# Fitting an antibody to a helical face of ribosome-binding factor A

This site on ribosome-binding factor A, from Alphaproteobacteria, posed a problem of mixed chemistry. Its helices placed greasy side chains among lysines and carboxylates, so a binder had to cover nonpolar surface without stranding charges. All structures and binding changes described here were predicted computationally, not observed.

Target sequence: MPVLKLYKDKNIDCKIDLVLIEDYLIKIMNAELNAKFENCQIIWITTEIFKSEYKIYGELLLRKNENRTNLIKNNFLNKIGKKLSKSFSTNIRLRSFSIKDELINAAQIKLGEDDDR

Starting antibody Fv: VH: EVQLQESGPSLVKPSQTLSLTCSVTGDDFDWVDWSWIRKFPGNKLEYMGYILDDDHKYYHPSLKSRISITRDTSKNQYYLQLNSVTTEDTATYYCARMRIYYWGQGTSVTVSS VL: DIVLTQSPATLSVTPGDSVSLSCRASQSIYGRLHWYQQKSHESPRLLIKYVSKSASGIPSRFSGSGSGTDFTLSINSVETEDFGMYFCQQGLPEPTTFGGGTKLEIK

Binder residues are marked HC (heavy chain) or LC (light chain), and unmarked residues belong to the target. Numbering is sequential along each chain.

## Step 1: HC Asp33 to Ile and HC Arg99 to Leu

With HC Asp33 to Ile and HC Arg99 to Leu, predicted affinity rose above that of the starting design. The old residues had formed salt bridges with Lys27 and Asp23, respectively. HC Ile33 instead lay against Tyr24 and Lys27, while HC Leu99 kept the contact with Leu20. Nonpolar coverage apparently outweighed the ion pairs, and this variant became the running best.

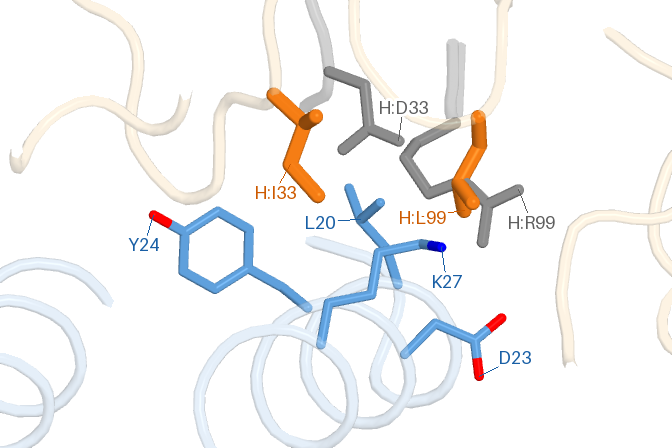
HC Asp33 to Ile and HC Arg99 to Leu near Leu20, Asp23, Tyr24 and Lys27, with old side chains gray, new ones orange and target residues blue. In every panel, a dashed line is a polar contact in that particular model; the text follows the consensus of the predictions, so the two can differ.

## Step 2: HC Trp31 to Asp and HC Tyr50 to Asn

Checked in silico, HC Trp31 to Asp with HC Tyr50 to Asn looked like a major downgrade. The tryptophan had nestled among Ile16, Ile21, Tyr24, Leu25, Lys83 and Leu84 and hydrogen-bonded to Ser87. Aspartate offered only a hydrogen bond to Tyr24, HC Asn50 lost a faint contact with Lys27, and the binder shifted. Emptying the greasy pocket was the likelier cause.

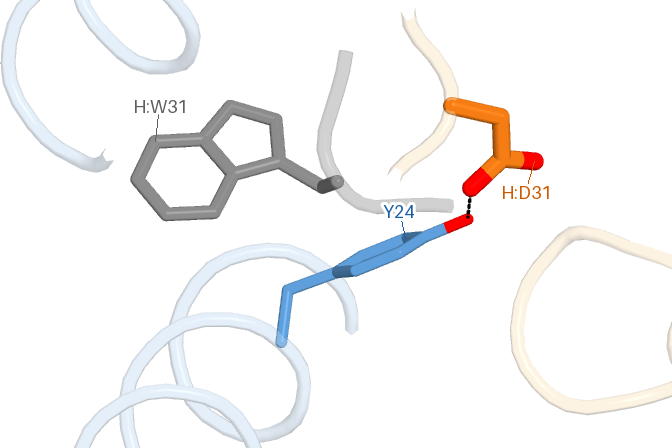
HC Trp31 to Asp beside Tyr24, with the old binder laid onto the new pose.

## Step 3: HC Met98 to Asp and LC Pro93 to Ser

Next to the running best, the variant with HC Met98 to Asp and LC Pro93 to Ser was predicted to bind better. HC Asp98 reached Leu20, where methionine had made no lasting contact, while LC Ser93 gave up proline's contact with Phe37. Aspartate is an odd partner for leucine, so the benefit may have been indirect: HC Tyr50 and HC Leu52 now met Lys27. Both substitutions were carried forward.

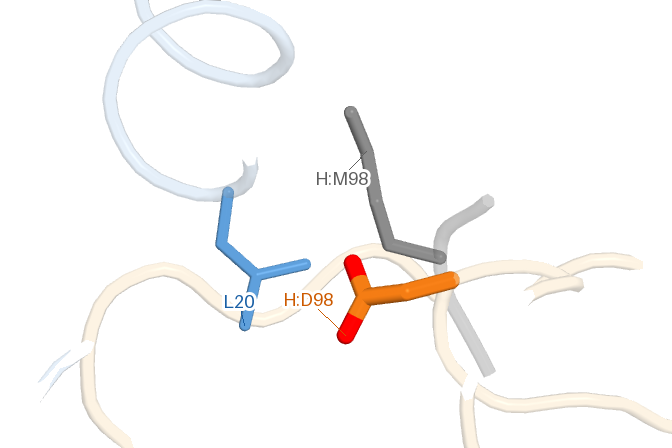
HC Met98 to Asp beside Leu20, with the old binder laid onto the new pose.

## Step 4: HC Asp54 to Glu

With HC Asp54 to Glu, the model suggested much less avid binding. Aspartate had paired with Lys79 despite the like charge of nearby Glu32. Glutamate held no stable contact, and neighboring HC Asp53 lost its hydrogen bond to Tyr24. The charge was unchanged, so the extra methylene probably spoiled the loop's fit.

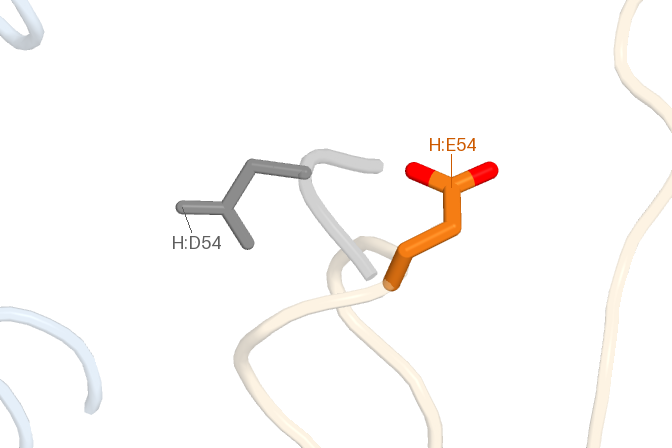
HC Asp54 to Glu, with the old binder laid onto the new pose and no target residue close enough to draw.

## Step 5: HC Asp54 to Arg and HC Ile100 to Thr

Set against the running best, HC Asp54 to Arg with HC Ile100 to Thr gave far inferior predicted binding. Arginine might have paired with Glu32, but it found no steady partner, and the Lys79 bridge disappeared. Neither residue at HC position 100 engaged the target, which cast suspicion on the arginine.

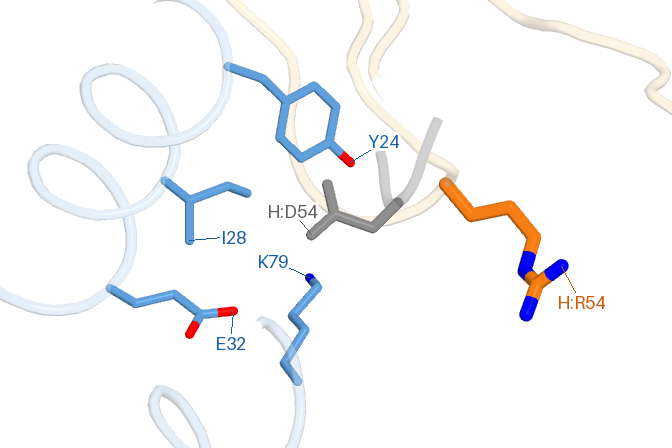
HC Asp54 to Arg near Tyr24, Ile28, Glu32 and Lys79.

## Step 6: HC Leu52 to Glu and HC Asp54 to Trp

When the binder carried HC Leu52 to Glu and HC Asp54 to Trp, its computed affinity fell steeply. The model could not place this variant reliably, leaving its contacts unknown. Plausibly, charge suited leucine's spot against Tyr24 and Lys27 poorly, and a bulky ring could not replace the bridge to Lys79.

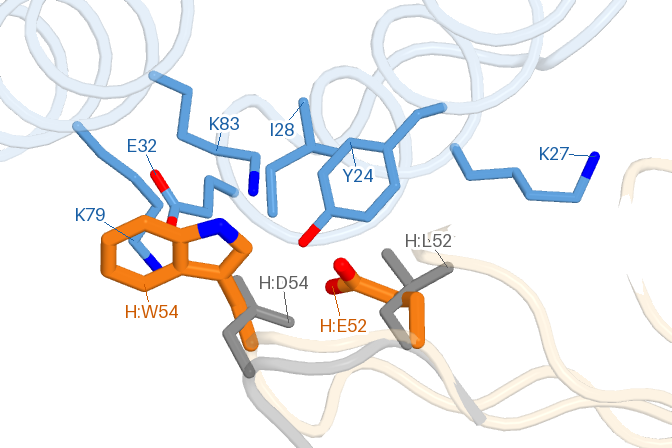
HC Leu52 to Glu and HC Asp54 to Trp, laid onto the earlier pose near Tyr24, Lys27, Ile28, Glu32, Lys79 and Lys83.

## Step 7: HC Tyr50 to Glu and HC Asp54 to Glu

HC Tyr50 to Glu with HC Asp54 to Glu registered in silico as a severe downgrade. HC Glu50 added a salt bridge to tyrosine's contact with Lys27, but HC Glu54 again went unpartnered, and HC Asp53 switched from Lys83 to Lys79. The new bridge did not rescue a substitution already costly alone.

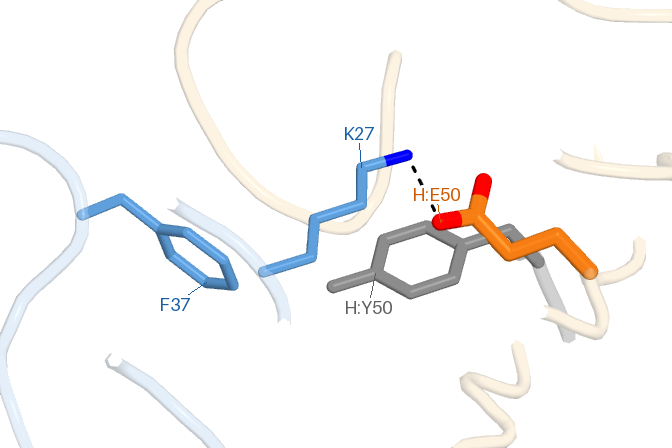
HC Tyr50 to Glu near Lys27 and Phe37.

## Step 8: HC His56 to Asp

Compared with the running best, the HC His56 to Asp variant was expected to bind about equally well. Histidine had touched Ile28, Ala31 and Glu32, hydrogen-bonding to the last. Aspartate kept the Ala31 and Glu32 contacts but brought like charges together. Closer contact between HC Asp54 and Lys79 may have compensated. The substitution was not kept.

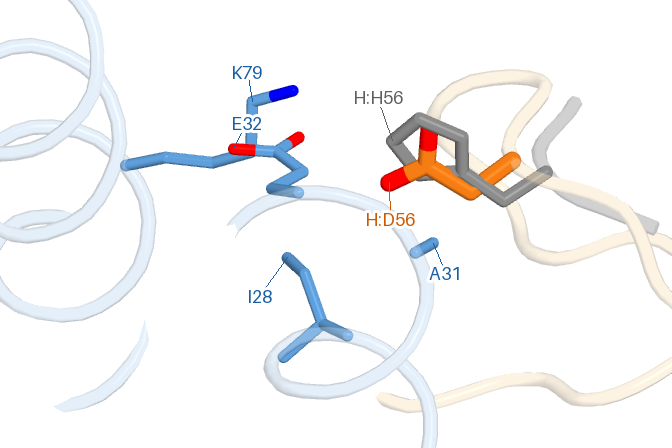
HC His56 to Asp near Ile28, Ala31, Glu32 and Lys79.

## Step 9: HC Phe29 to His

With HC Phe29 to His, the modelled binder held the target more avidly. Phenylalanine had made no persistent contact, whereas histidine rested on Ile16, beside the tryptophan pocket, and HC Tyr50 gained contact with Phe37. The smaller, more polar ring perhaps let the loop settle closer. This variant became the running best.

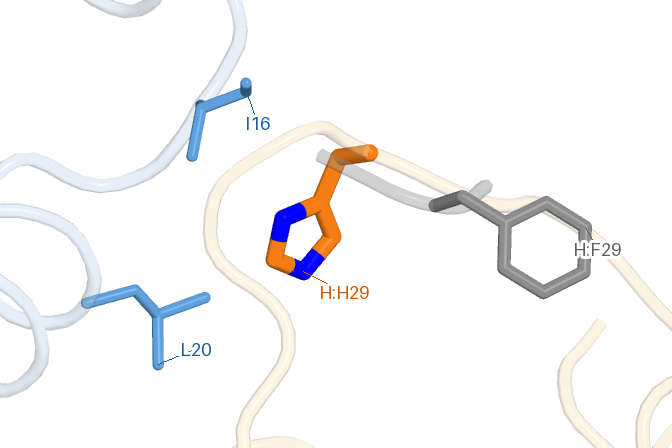
HC Phe29 to His near Ile16 and Leu20, with the old binder laid onto the new pose.

## Step 10: HC Asp54 to Glu and LC Thr96 to Tyr

Against the running best, HC Asp54 to Glu with LC Thr96 to Tyr proved markedly inferior in predicted binding. LC Tyr96 hydrogen-bonded to Lys27, which threonine had not engaged. However, HC Glu54 lost the Lys79 bridge and HC Asp53 let go of Tyr24, echoing step 4. That disturbance could have masked any benefit from the tyrosine.

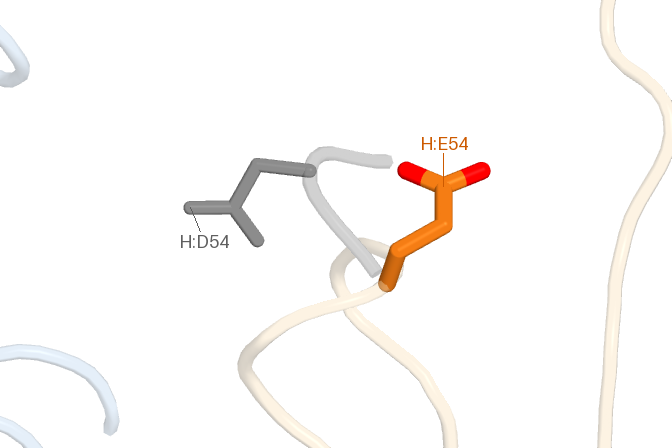
HC Asp54 to Glu, with the old binder laid onto the new pose and no target residue near enough to show.

## Step 11: HC Leu52 to Val and HC Asp98 to Gly

Once the binder carried HC Leu52 to Val and HC Asp98 to Gly, predicted affinity dropped sharply. Valine retained Tyr24 and Ile28 but fell short of Lys27, and glycine lost Leu20. Both removed contact surface, and glycine may also have loosened its loop. Their shares could not be separated.

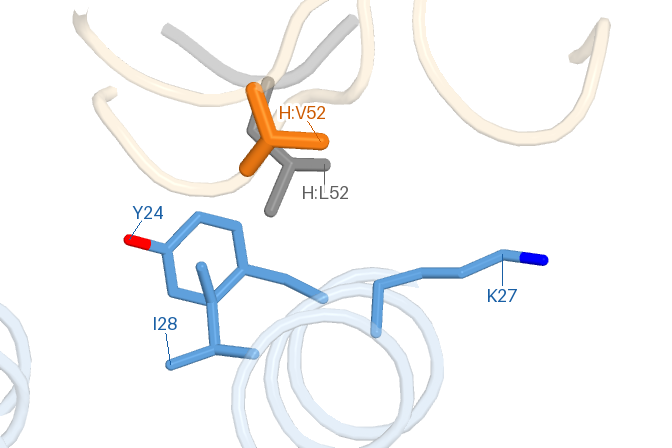
HC Leu52 to Val near Tyr24, Lys27 and Ile28.

## Step 12: HC Tyr50 to Ile and LC Ser93 to Thr

Checked computationally, HC Tyr50 to Ile with LC Ser93 to Thr looked like a downgrade. Tyrosine had spanned Lys27 and Phe37, while isoleucine met only Lys27. LC Thr93 reached Phe37, whereas serine had merely grazed Glu38, but a small side chain seemingly made a poor substitute for the ring.

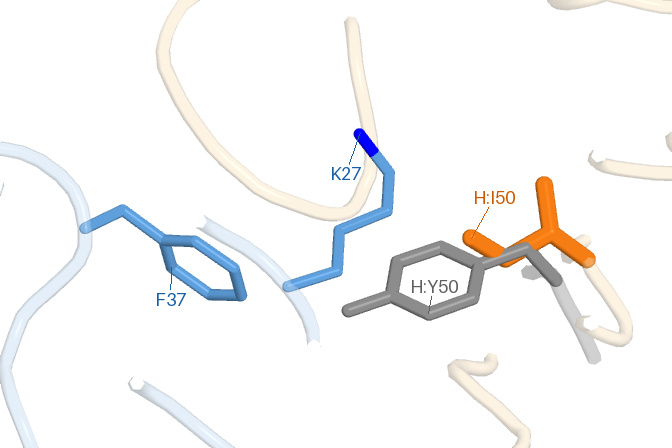
HC Tyr50 to Ile near Lys27 and Phe37.

## Step 13: HC Tyr101 to Thr and LC Leu92 to Met

Beside the running best, the variant with HC Tyr101 to Thr and LC Leu92 to Met was predicted to bind about as well. Threonine lost tyrosine's contact with Leu20, but HC Trp31 picked that residue up, perhaps compensating. Neither residue at LC position 92 steadily touched the target. The pair was not adopted.

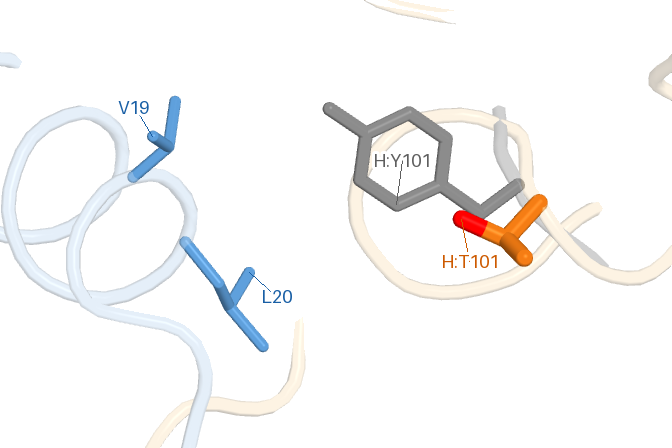
HC Tyr101 to Thr near Val19 and Leu20.

## Step 14: HC Ile33 to Val and HC Leu52 to Asn

With HC Ile33 to Val and HC Leu52 to Asn, the binder was expected to bind less avidly. Valine kept Tyr24 and Lys27 but lost Asp23, and asparagine retained Tyr24 without Lys27 or Ile28. Shorter or more polar side chains apparently covered this helix less well.

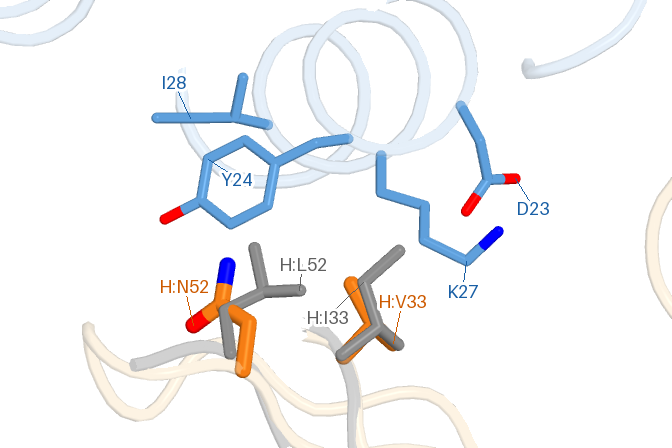
HC Ile33 to Val and HC Leu52 to Asn near Asp23, Tyr24, Lys27 and Ile28.

## Step 15: HC His56 to Asp

Set against the running best, which now included HC His29, HC His56 to Asp gave essentially indistinguishable predicted binding. Aspartate again lost the Ile28 contact and the Glu32 hydrogen bond, this time with no gain elsewhere. The position therefore seemed tolerant in itself, and histidine stayed.

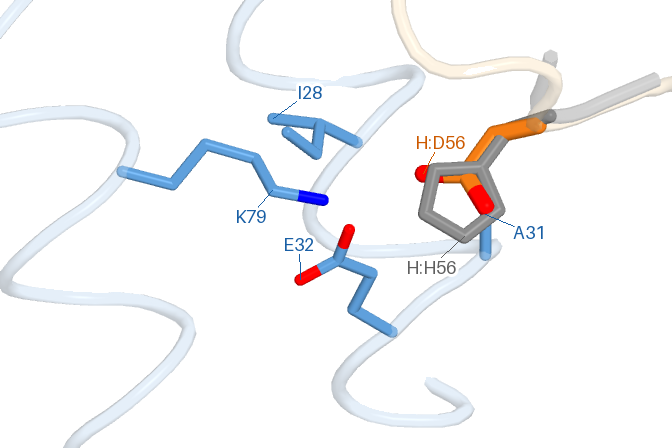
HC His56 to Asp beside Ile28, Ala31, Glu32 and Lys79.

## Step 16: HC Trp31 to Ile and LC Tyr50 to Asn

When the binder carried HC Trp31 to Ile and LC Tyr50 to Asn, computed affinity fell. Isoleucine touched Ile16, Leu20, Ile21 and Tyr24 but missed Leu25, Lys83, Leu84 and Ser87. LC Asn50 only brushed Val19, where tyrosine had rested. The loss was milder than in step 2, consistent with a greasy pocket, although the accompanying substitutions differed.

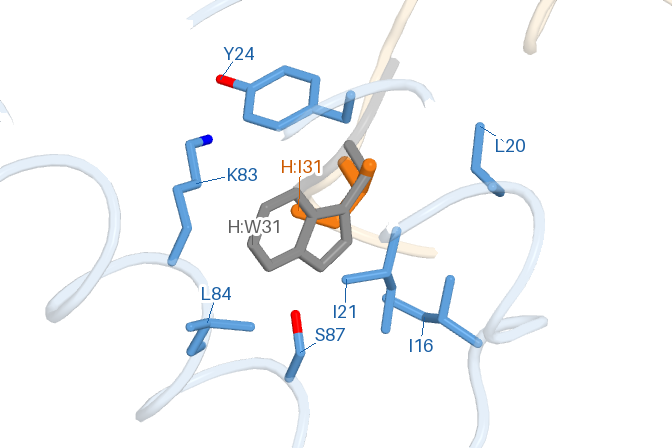
HC Trp31 to Ile near Ile16, Leu20, Ile21, Tyr24, Lys83, Leu84 and Ser87.

## Step 17: HC Asp30 to Ser and HC Tyr50 to His

In silico, HC Asp30 to Ser with HC Tyr50 to His looked like a large downgrade. Serine preserved a backbone hydrogen bond to Lys83 but lost the Lys86 salt bridge. Histidine kept Lys27 but not Phe37. Either loss could have mattered.

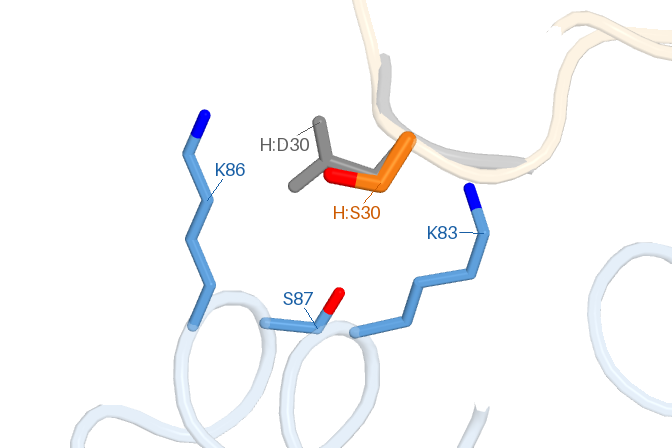
HC Asp30 to Ser near Lys83, Lys86 and Ser87.

## What the target asked of a binder

The overall best came from step 9 and carried HC Phe29 to His, HC Asp33 to Ile, HC Met98 to Asp, HC Arg99 to Leu and LC Pro93 to Ser. It was predicted to bind far better than the start, with a confidently modelled interface.

Final sequence: VH: EVQLQESGPSLVKPSQTLSLTCSVTGDDHDWVIWSWIRKFPGNKLEYMGYILDDDHKYYHPSLKSRISITRDTSKNQYYLQLNSVTTEDTATYYCARDLIYYWGQGTSVTVSS VL: DIVLTQSPATLSVTPGDSVSLSCRASQSIYGRLHWYQQKSHESPRLLIKYVSKSASGIPSRFSGSGSGTDFTLSINSVETEDFGMYFCQQGLSEPTTFGGGTKLEIK

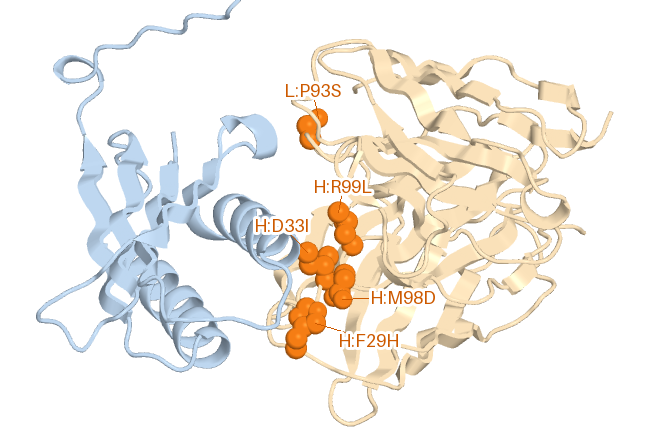
The final complex, with the target pale blue, the binder pale orange and side chains that differ from the start as orange spheres.

The predictions favored a nonpolar center. HC Trp31 filled the pocket between Ile21 and Leu84, with HC His29 alongside on Ile16. HC Ile33 and HC Leu52 covered Tyr24 and Lys27, and the ring of HC Tyr50 reached Phe37. Most evidence for these residues came from paired substitutions, so their individual contributions remained uncertain.

Around that center, the predictions favored short carboxylates facing lysines: HC Asp30 at Lys86, HC Asp53 at Lys83 and, most clearly, HC Asp54 at Lys79. The light chain added salt bridges to Asp17, Glu22 and Lys27, while HC positions 56 and 101 appeared tolerant. The changes to avoid were replacing HC Asp54, even with glutamate, shrinking the central side chains or making them polar, and trading a close fit for an extra polar bond.